Student: How does a binder grip a surface where greasy side chains sit among acids and exposed backbone? The target is an arsenate reductase family protein from Zobellia.

Target: MPELATSEYEIILYYNPSRASAEKTLAYAIGEGLPVRDVDILKNIFTGTQLEELAERLSVTLEGLVNKEHPDFPSQFNDANLSDNDWIKLLRKSPKYIKEPIAIRGHKSIFVETPSDLSRL

Starting 66-residue minibinder: SERERERAYLEALKAQLIAQYLAFFRRRFAVERAPGGDPEEARALKEIQDILKDGVQEVNRRLAAL

Predicted complex (target, then binder):
Amino acid sequence: MPELATSEYEIILYYNPSRASAEKTLAYAIGEGLPVRDVDILKNIFTGTQLEELAERLSVTLEGLVNKEHPDFPSQFNDANLSDNDWIKLLRKSPKYIKEPIAIRGHKSIFVETPSDLSRL
Amino acid sequence: SERERERAYLEALKAQLIAQYLAFFRRRFAVERAPGGDPEEARALKEIQDILKDGVQEVNRRLAAL
């Protein structure tokens, strides 16, 4: 899809299922009765256009979408001065470096730092 | 009291249902990521997750009624 999936009713949760934060976030959502739709970001690769929209929604740069704290993140990129297109290429090639979880409901978009952040949507 | 015992039972049941939901989530993820993983198996696991989610919602309704 050329645009990010959104819903005024459902929380669209973009996540890496191999991370413990995904399970904690899902447990919170299910326990609170929040309508959540989970999207595996390693299986459903964002397009460049979708990454740009995501950055805009979250009020960050493309670089701001990058989890540089990921244990496998190449150290040569820690201080790199990459273009937006270079960051897009990196995140499309290696989506495991995307900061997650990300939750979207209607016009609200957040990084989920604690599971209770979902209640702000 | 009877109300307190029912609440404790429902909270325990809720925790069990959430734990089962997460167990089936992990199984679905393993199927979806496996080379040659069966999409029909992943869909069946998702259906079980949805049933468990509905169960949690029913327990929430019961808790709210106490």

Tutor: It must cover nonpolar groups while leaving polar ones a partner or access to water. All structures and binding effects here are predictions, so experiments might disagree.

Student: Each round changes the parent, the best binder so far. Binder R28 and R33 form salt bridges with target D38 and D40, and binder E32 grazes target K43. Does R28L/E32G/R33Q reduce affinity?

Tutor: Yes, predicted affinity falls, and no reliable pose emerges. Removing positive charges beside two acids may contribute, and glycine may loosen the helix.

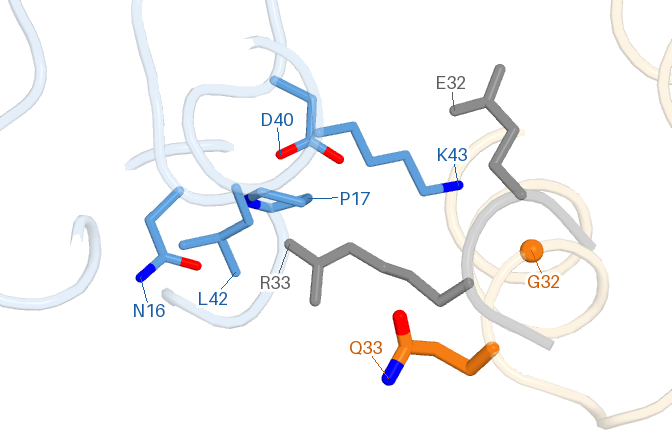
Binder R33Q and E32G near target D40, L42 and K43, with old side chains gray, new ones orange and target residues blue. Here and below, any dashes link polar atoms that lie close in one sampled model; the description keeps to bonds found in a majority of the models.

Student: Binder K14 hydrogen-bonds to target G31's backbone, R28 pairs with target D38, and Q57 brushes target I30 and G33. Does K14R/R28S/Q57Y make association less stable?

Tutor: Yes, modelled association weakens, leaving the binder's placement uncertain. Losing R28 is again a suspect, though it never changes alone.

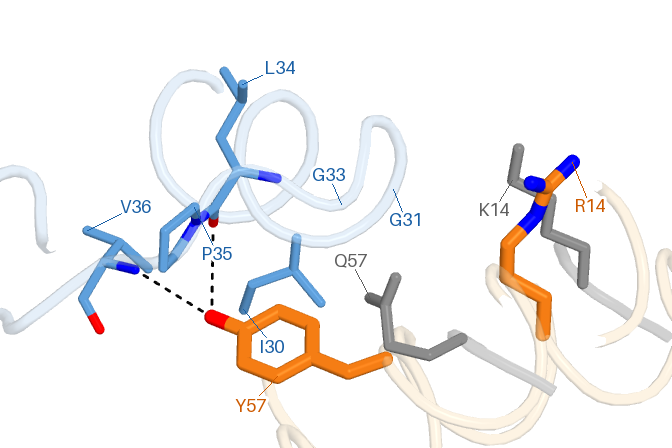
Binder Q57Y and K14R near target I30, G31 and G33.

Student: Binder Y21 rests on target I30, F29 lies against target P17 and S18, and R28 and R33 hold their salt bridges. Is Y21F/R28M/F29W/R33E bad news for binding?

Tutor: Yes, the prediction is worse, with no dependable pose. Trading two arginines for a neutral residue and an acid probably suits this acidic patch poorly.

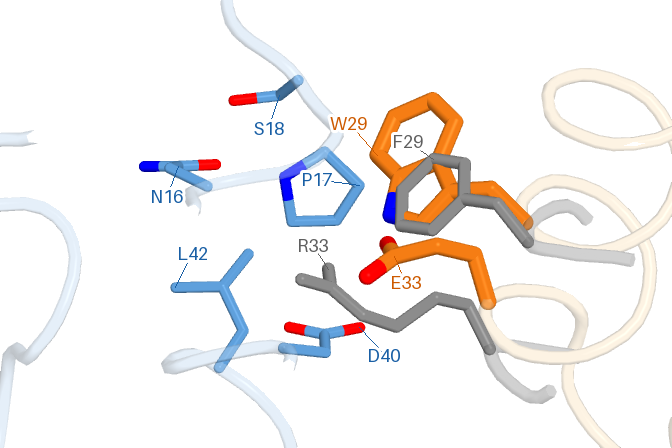
Binder F29W and R33E near target P17, S18 and D40.

Student: Binder I18 touches target A27, and the rings of Y21, F25 and F29 span target I30, L26, E23, Y15 and P17. Does I18S/Y21R/F25M/F29M reduce affinity?

Tutor: Yes, computed affinity drops. The pose shifts: binder M25 moves toward target A27 and I30, M29 covers target Y15, and R21 hydrogen-bonds to target V36's backbone, while K14 loses target G31. The new contacts apparently cannot replace the original fit.

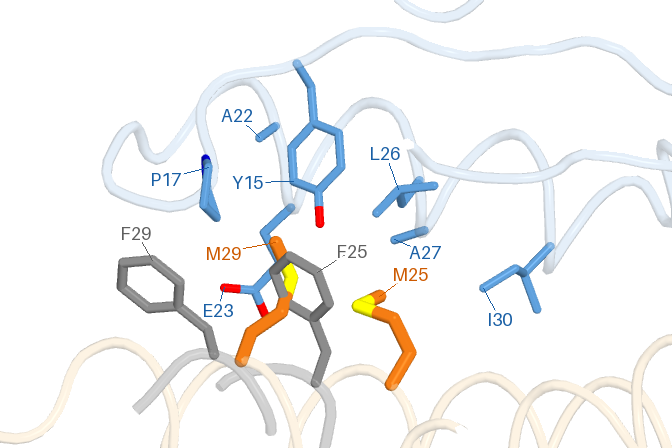
Binder F25M and F29M near target Y15, P17, E23 and I30.

Student: Binder F25 nestles among target Y15, P17, E23 and L26, R33 pairs with target D40, and K53 leans on target I30. Does F25Y/R33E/K53L destabilize association?

Tutor: Yes, predicted stability falls sharply, with no trustworthy pose. Tyrosine's hydroxyl may be costly to bury, and the new glutamate may repel target D40.

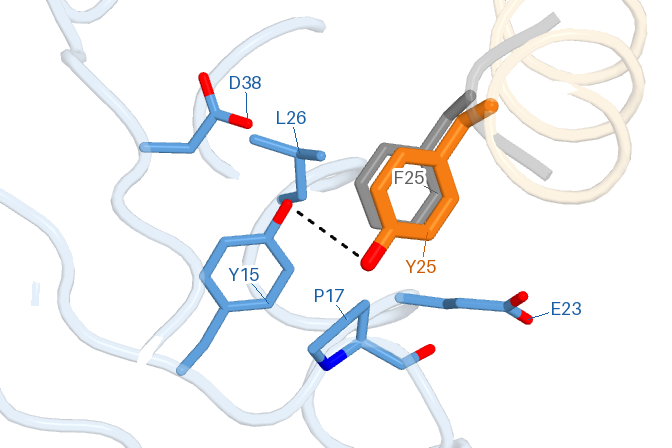
Binder F25Y near target Y15, P17, E23 and L26.

Student: Binder L45 has no lasting target contact, while K53 touches target I30. Is L45F/K53R bad news?

Tutor: No, predicted binding improves, and this becomes the parent. Binder R53 still touches target I30, and F45 makes no steady contact, so the contacts don't explain the gain.

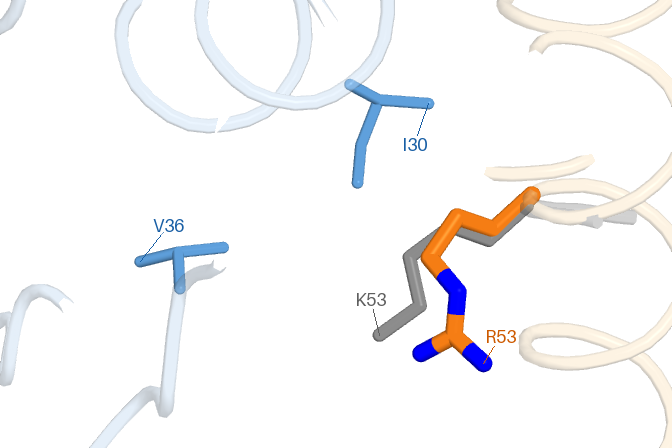
Binder K53R near target I30 and V36.

Student: Binder L22 and F25 both press against target E23. Does L22H/F25Y reduce affinity?

Tutor: Yes, expected affinity drops steeply, and the pose is unresolved. Both changes add polarity where nonpolar packing may be needed.

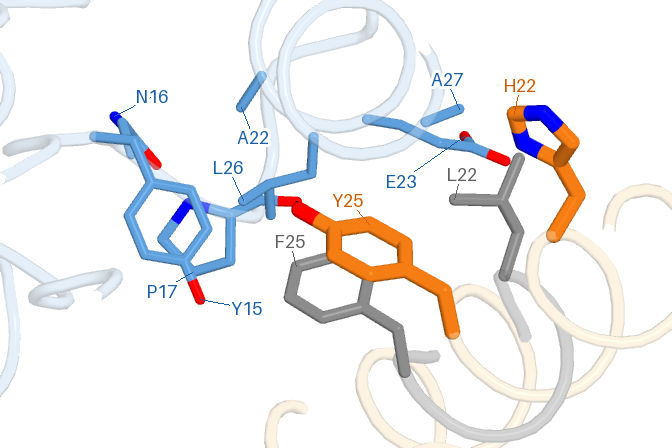
Binder F25Y and L22H near target Y15, E23 and L26.

Student: Binder R26 forms a salt bridge with target E23, and R53 rests on target I30. Does R26L/R53H make association less stable?

Tutor: Yes, far less stable in the model, with no convincing placement. Leucine cannot keep the salt bridge, a plausible cause, though histidine's shorter reach could also matter.

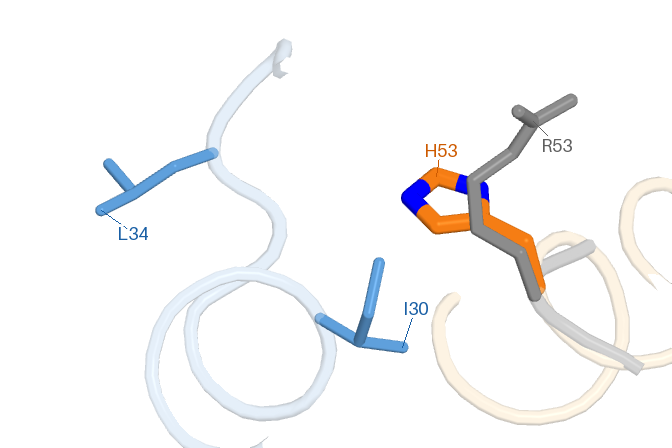
Binder R53H near target I30 and L34.

Student: Binder F29 contacts target P17 and S18, R53 meets target I30, and N60 hydrogen-bonds to target G31's backbone. Is F29N/R53M/N60M bad news?

Tutor: Neither good nor bad: predicted binding is about the same, so the parent stays. Binder N29 hydrogen-bonds to target Y15, M53 keeps target I30, and M60 trades the backbone bond for packing against target E32 and G33. Gains and losses may cancel.

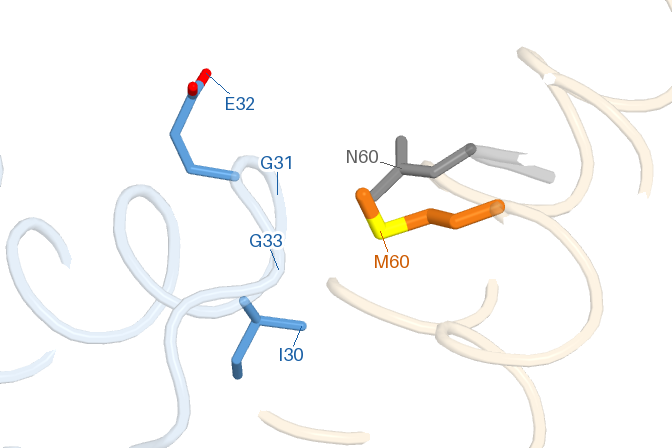
Binder N60M near target G31, E32 and G33.

Student: Binder I18 touches target A27, F25 and R26 meet target E23, and F29 covers target P17. Does I18L/F25L/R26L/F29R reduce affinity?

Tutor: Yes, computed affinity falls greatly, without a credible pose. Losing both the F25 ring and the R26 salt bridge may be responsible, but four changes obscure the cause.

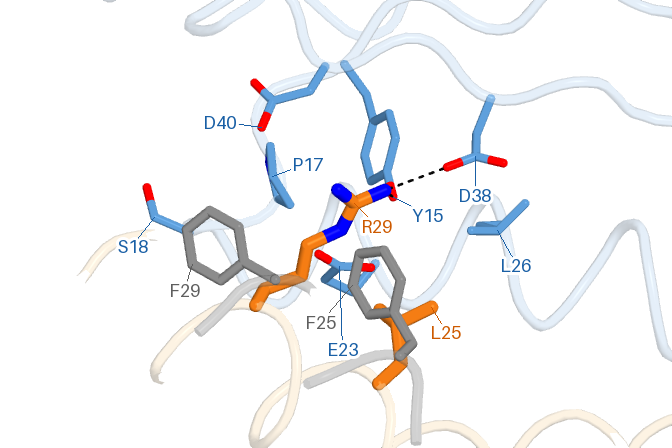
Binder F29R and F25L near target Y15, P17, E23 and L26.

Student: Binder L22 lies against target E23, R28 pairs with target D38, and F29 meets target P17. Does L22E/R28N/F29Y destabilize association?

Tutor: Yes, modelled association is much weaker, and no pose is reliable. Adding an acid beside target E23 while removing D38's partner probably spoils the charge match.

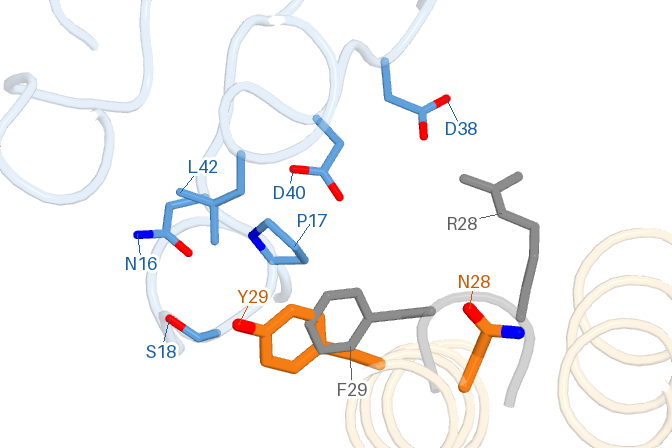
Binder F29Y and R28N near target P17, S18 and D38.

Student: Binder L22 touches target E23, and R53 touches target I30. Is L22M/R53V bad news?

Tutor: Yes, predicted binding worsens. Both contacts survive, and binder M22 also reaches target A27, so contacts offer little explanation. Valine's weaker preference for helices might contribute.

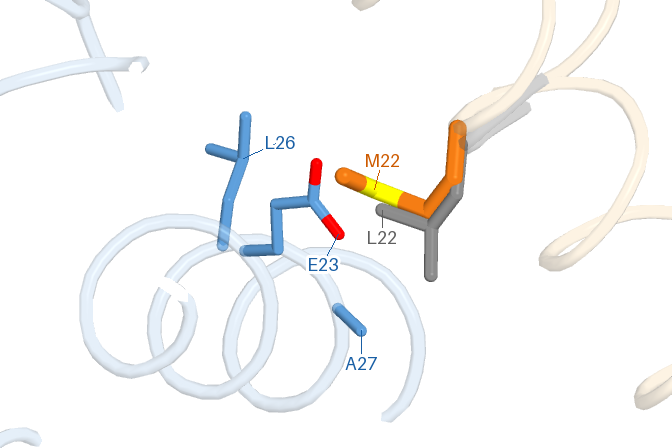
Binder L22M near target E23, L26 and A27.

Student: Binder F29 covers target P17 and S18, binder E32 has a backbone hydrogen bond with target K43, and V56 touches target I30. Does F29W/E32N/V56S reduce affinity?

Tutor: No, predicted affinity rises, giving a new parent. Binder W29 extends to target L42, N32 lies against target K43, and S56 and R53 hydrogen-bond to the backbone of target I30 and V36, respectively. Broader contact may help, as may removing an acid near target D40.

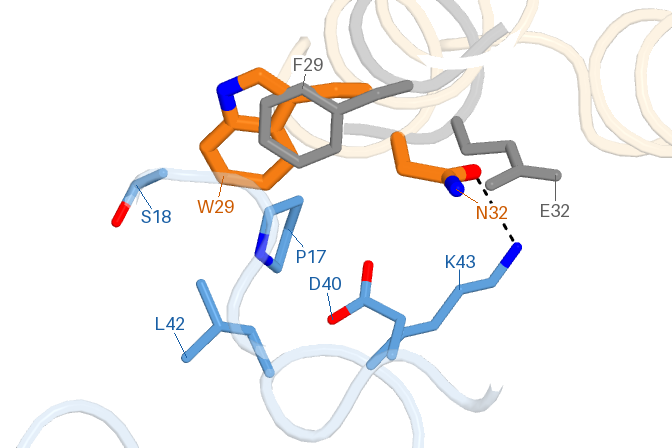
Binder F29W and E32N near target P17, L42 and K43.

Student: Binder W29 and S56 make those contacts, while loop residue A34 has no steady target partner. Does W29S/A34S/S56V make association less stable?

Tutor: No, it becomes more stable in the model, and these changes carry forward. Binder S29 only grazes target Y15, S34 has no lasting contact, and V56 rests on target I30 again. Contacts shrink, leaving the gain unexplained, but position 29 apparently needs no large ring here.

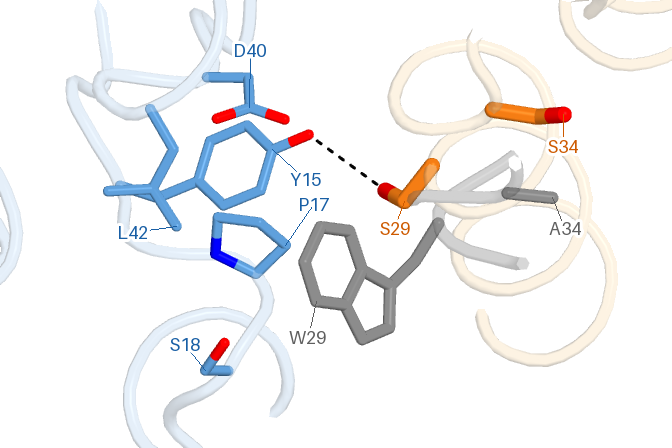
Binder W29S and A34S near target Y15, P17 and L42.

Student: Binder R33 now only skims target P17, D40 and K43, Q57 brushes target I30 and G33, and D50 and L52 lack steady target contacts. Is R33Y/D50Q/L52P/Q57N bad news?

Tutor: No, it's good news for predicted binding, and this becomes the parent. Binder Y33 settles against target P17, L42 and K43 and hydrogen-bonds to D40. Binder R28 and R53 gain hydrogen bonds to target Y15 and the L34 backbone, respectively. Tyrosine plausibly suits this mixed patch, but the other changes, despite little target contact, could reshape the second helix, especially the proline.

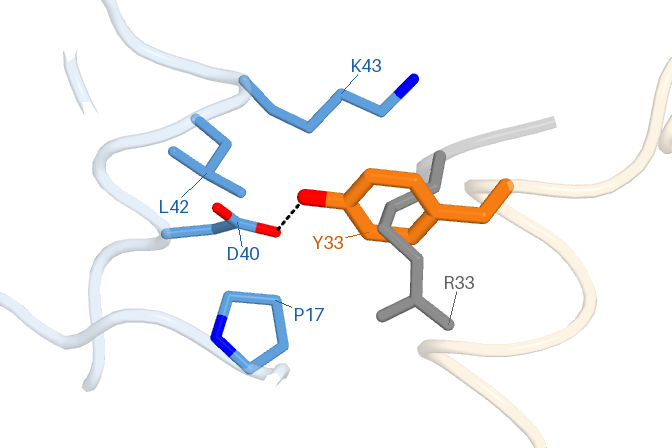
Binder R33Y near target P17, D40, L42 and K43.

Student: Binder K14 bonds to target G31's backbone, F25 sits among target Y15, E23 and L26, and V56 covers target I30 and G31. Does K14Y/F25Y/V56F reduce affinity?

Tutor: Yes, expected affinity falls sharply, and the pose is uncertain. Bulkier side chains may crowd the interface. Every variant containing F25Y fares far worse, although none isolates it.

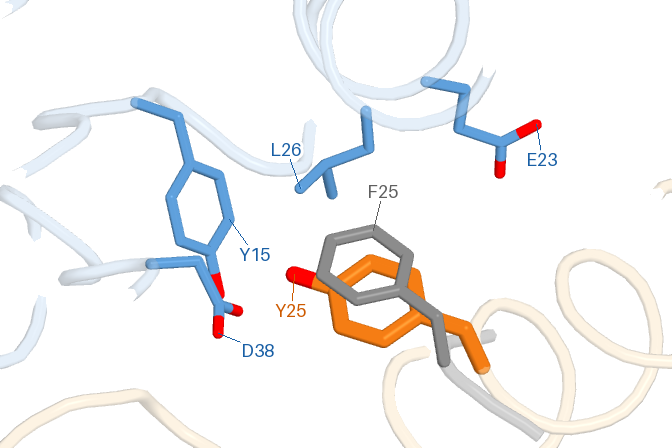
Binder F25Y, laid onto the parent's pose, near target Y15, E23, L26 and D38.

Student: Which design is best overall?

Tutor: The parent from round fifteen, predicted to bind far better than the start, with a confidently modelled interface. It carries F29S/E32N/R33Y/A34S/L45F/D50Q/L52P/K53R/Q57N.

Final sequence: SERERERAYLEALKAQLIAQYLAFFRRRSAVNYSPGGDPEEARAFKEIQQIPRDGVNEVNRRLAAL

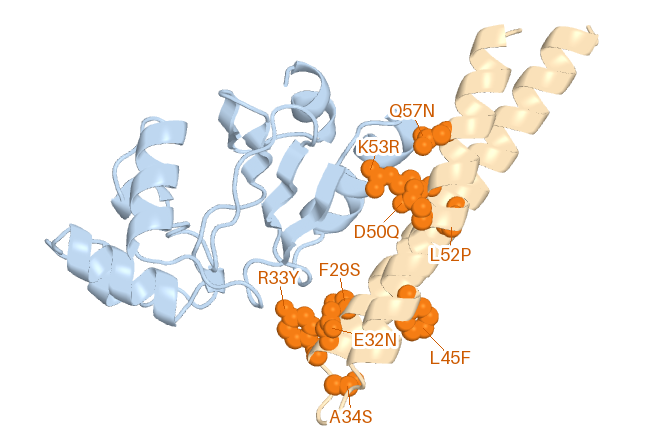
The final complex, with the target pale blue, the binder pale orange and side chains that differ from the start as orange spheres.

Student: What does this target want from a binder?

Tutor: The predictions favor a largely nonpolar center: binder F25 against target Y15, E23 and L26, flanked by binder I18 and L22, with Y21 and V56 over target I30. Around it, they favor binder R26 and R28 opposite target E23 and D38, and a tyrosine at 33 that both packs and bonds to target D40. Binder K14, R53 and N60 supply hydrogen bonds to the target's backbone at G31, L34 and V36, while binder position 29 tolerates large or small residues.

Because the changes come in groups, individual preferences remain inferences. Still, the predictions argue against replacing binder F25, even with tyrosine, removing R26 or R28, or placing acids at binder positions 22 and 33, opposite the target's own.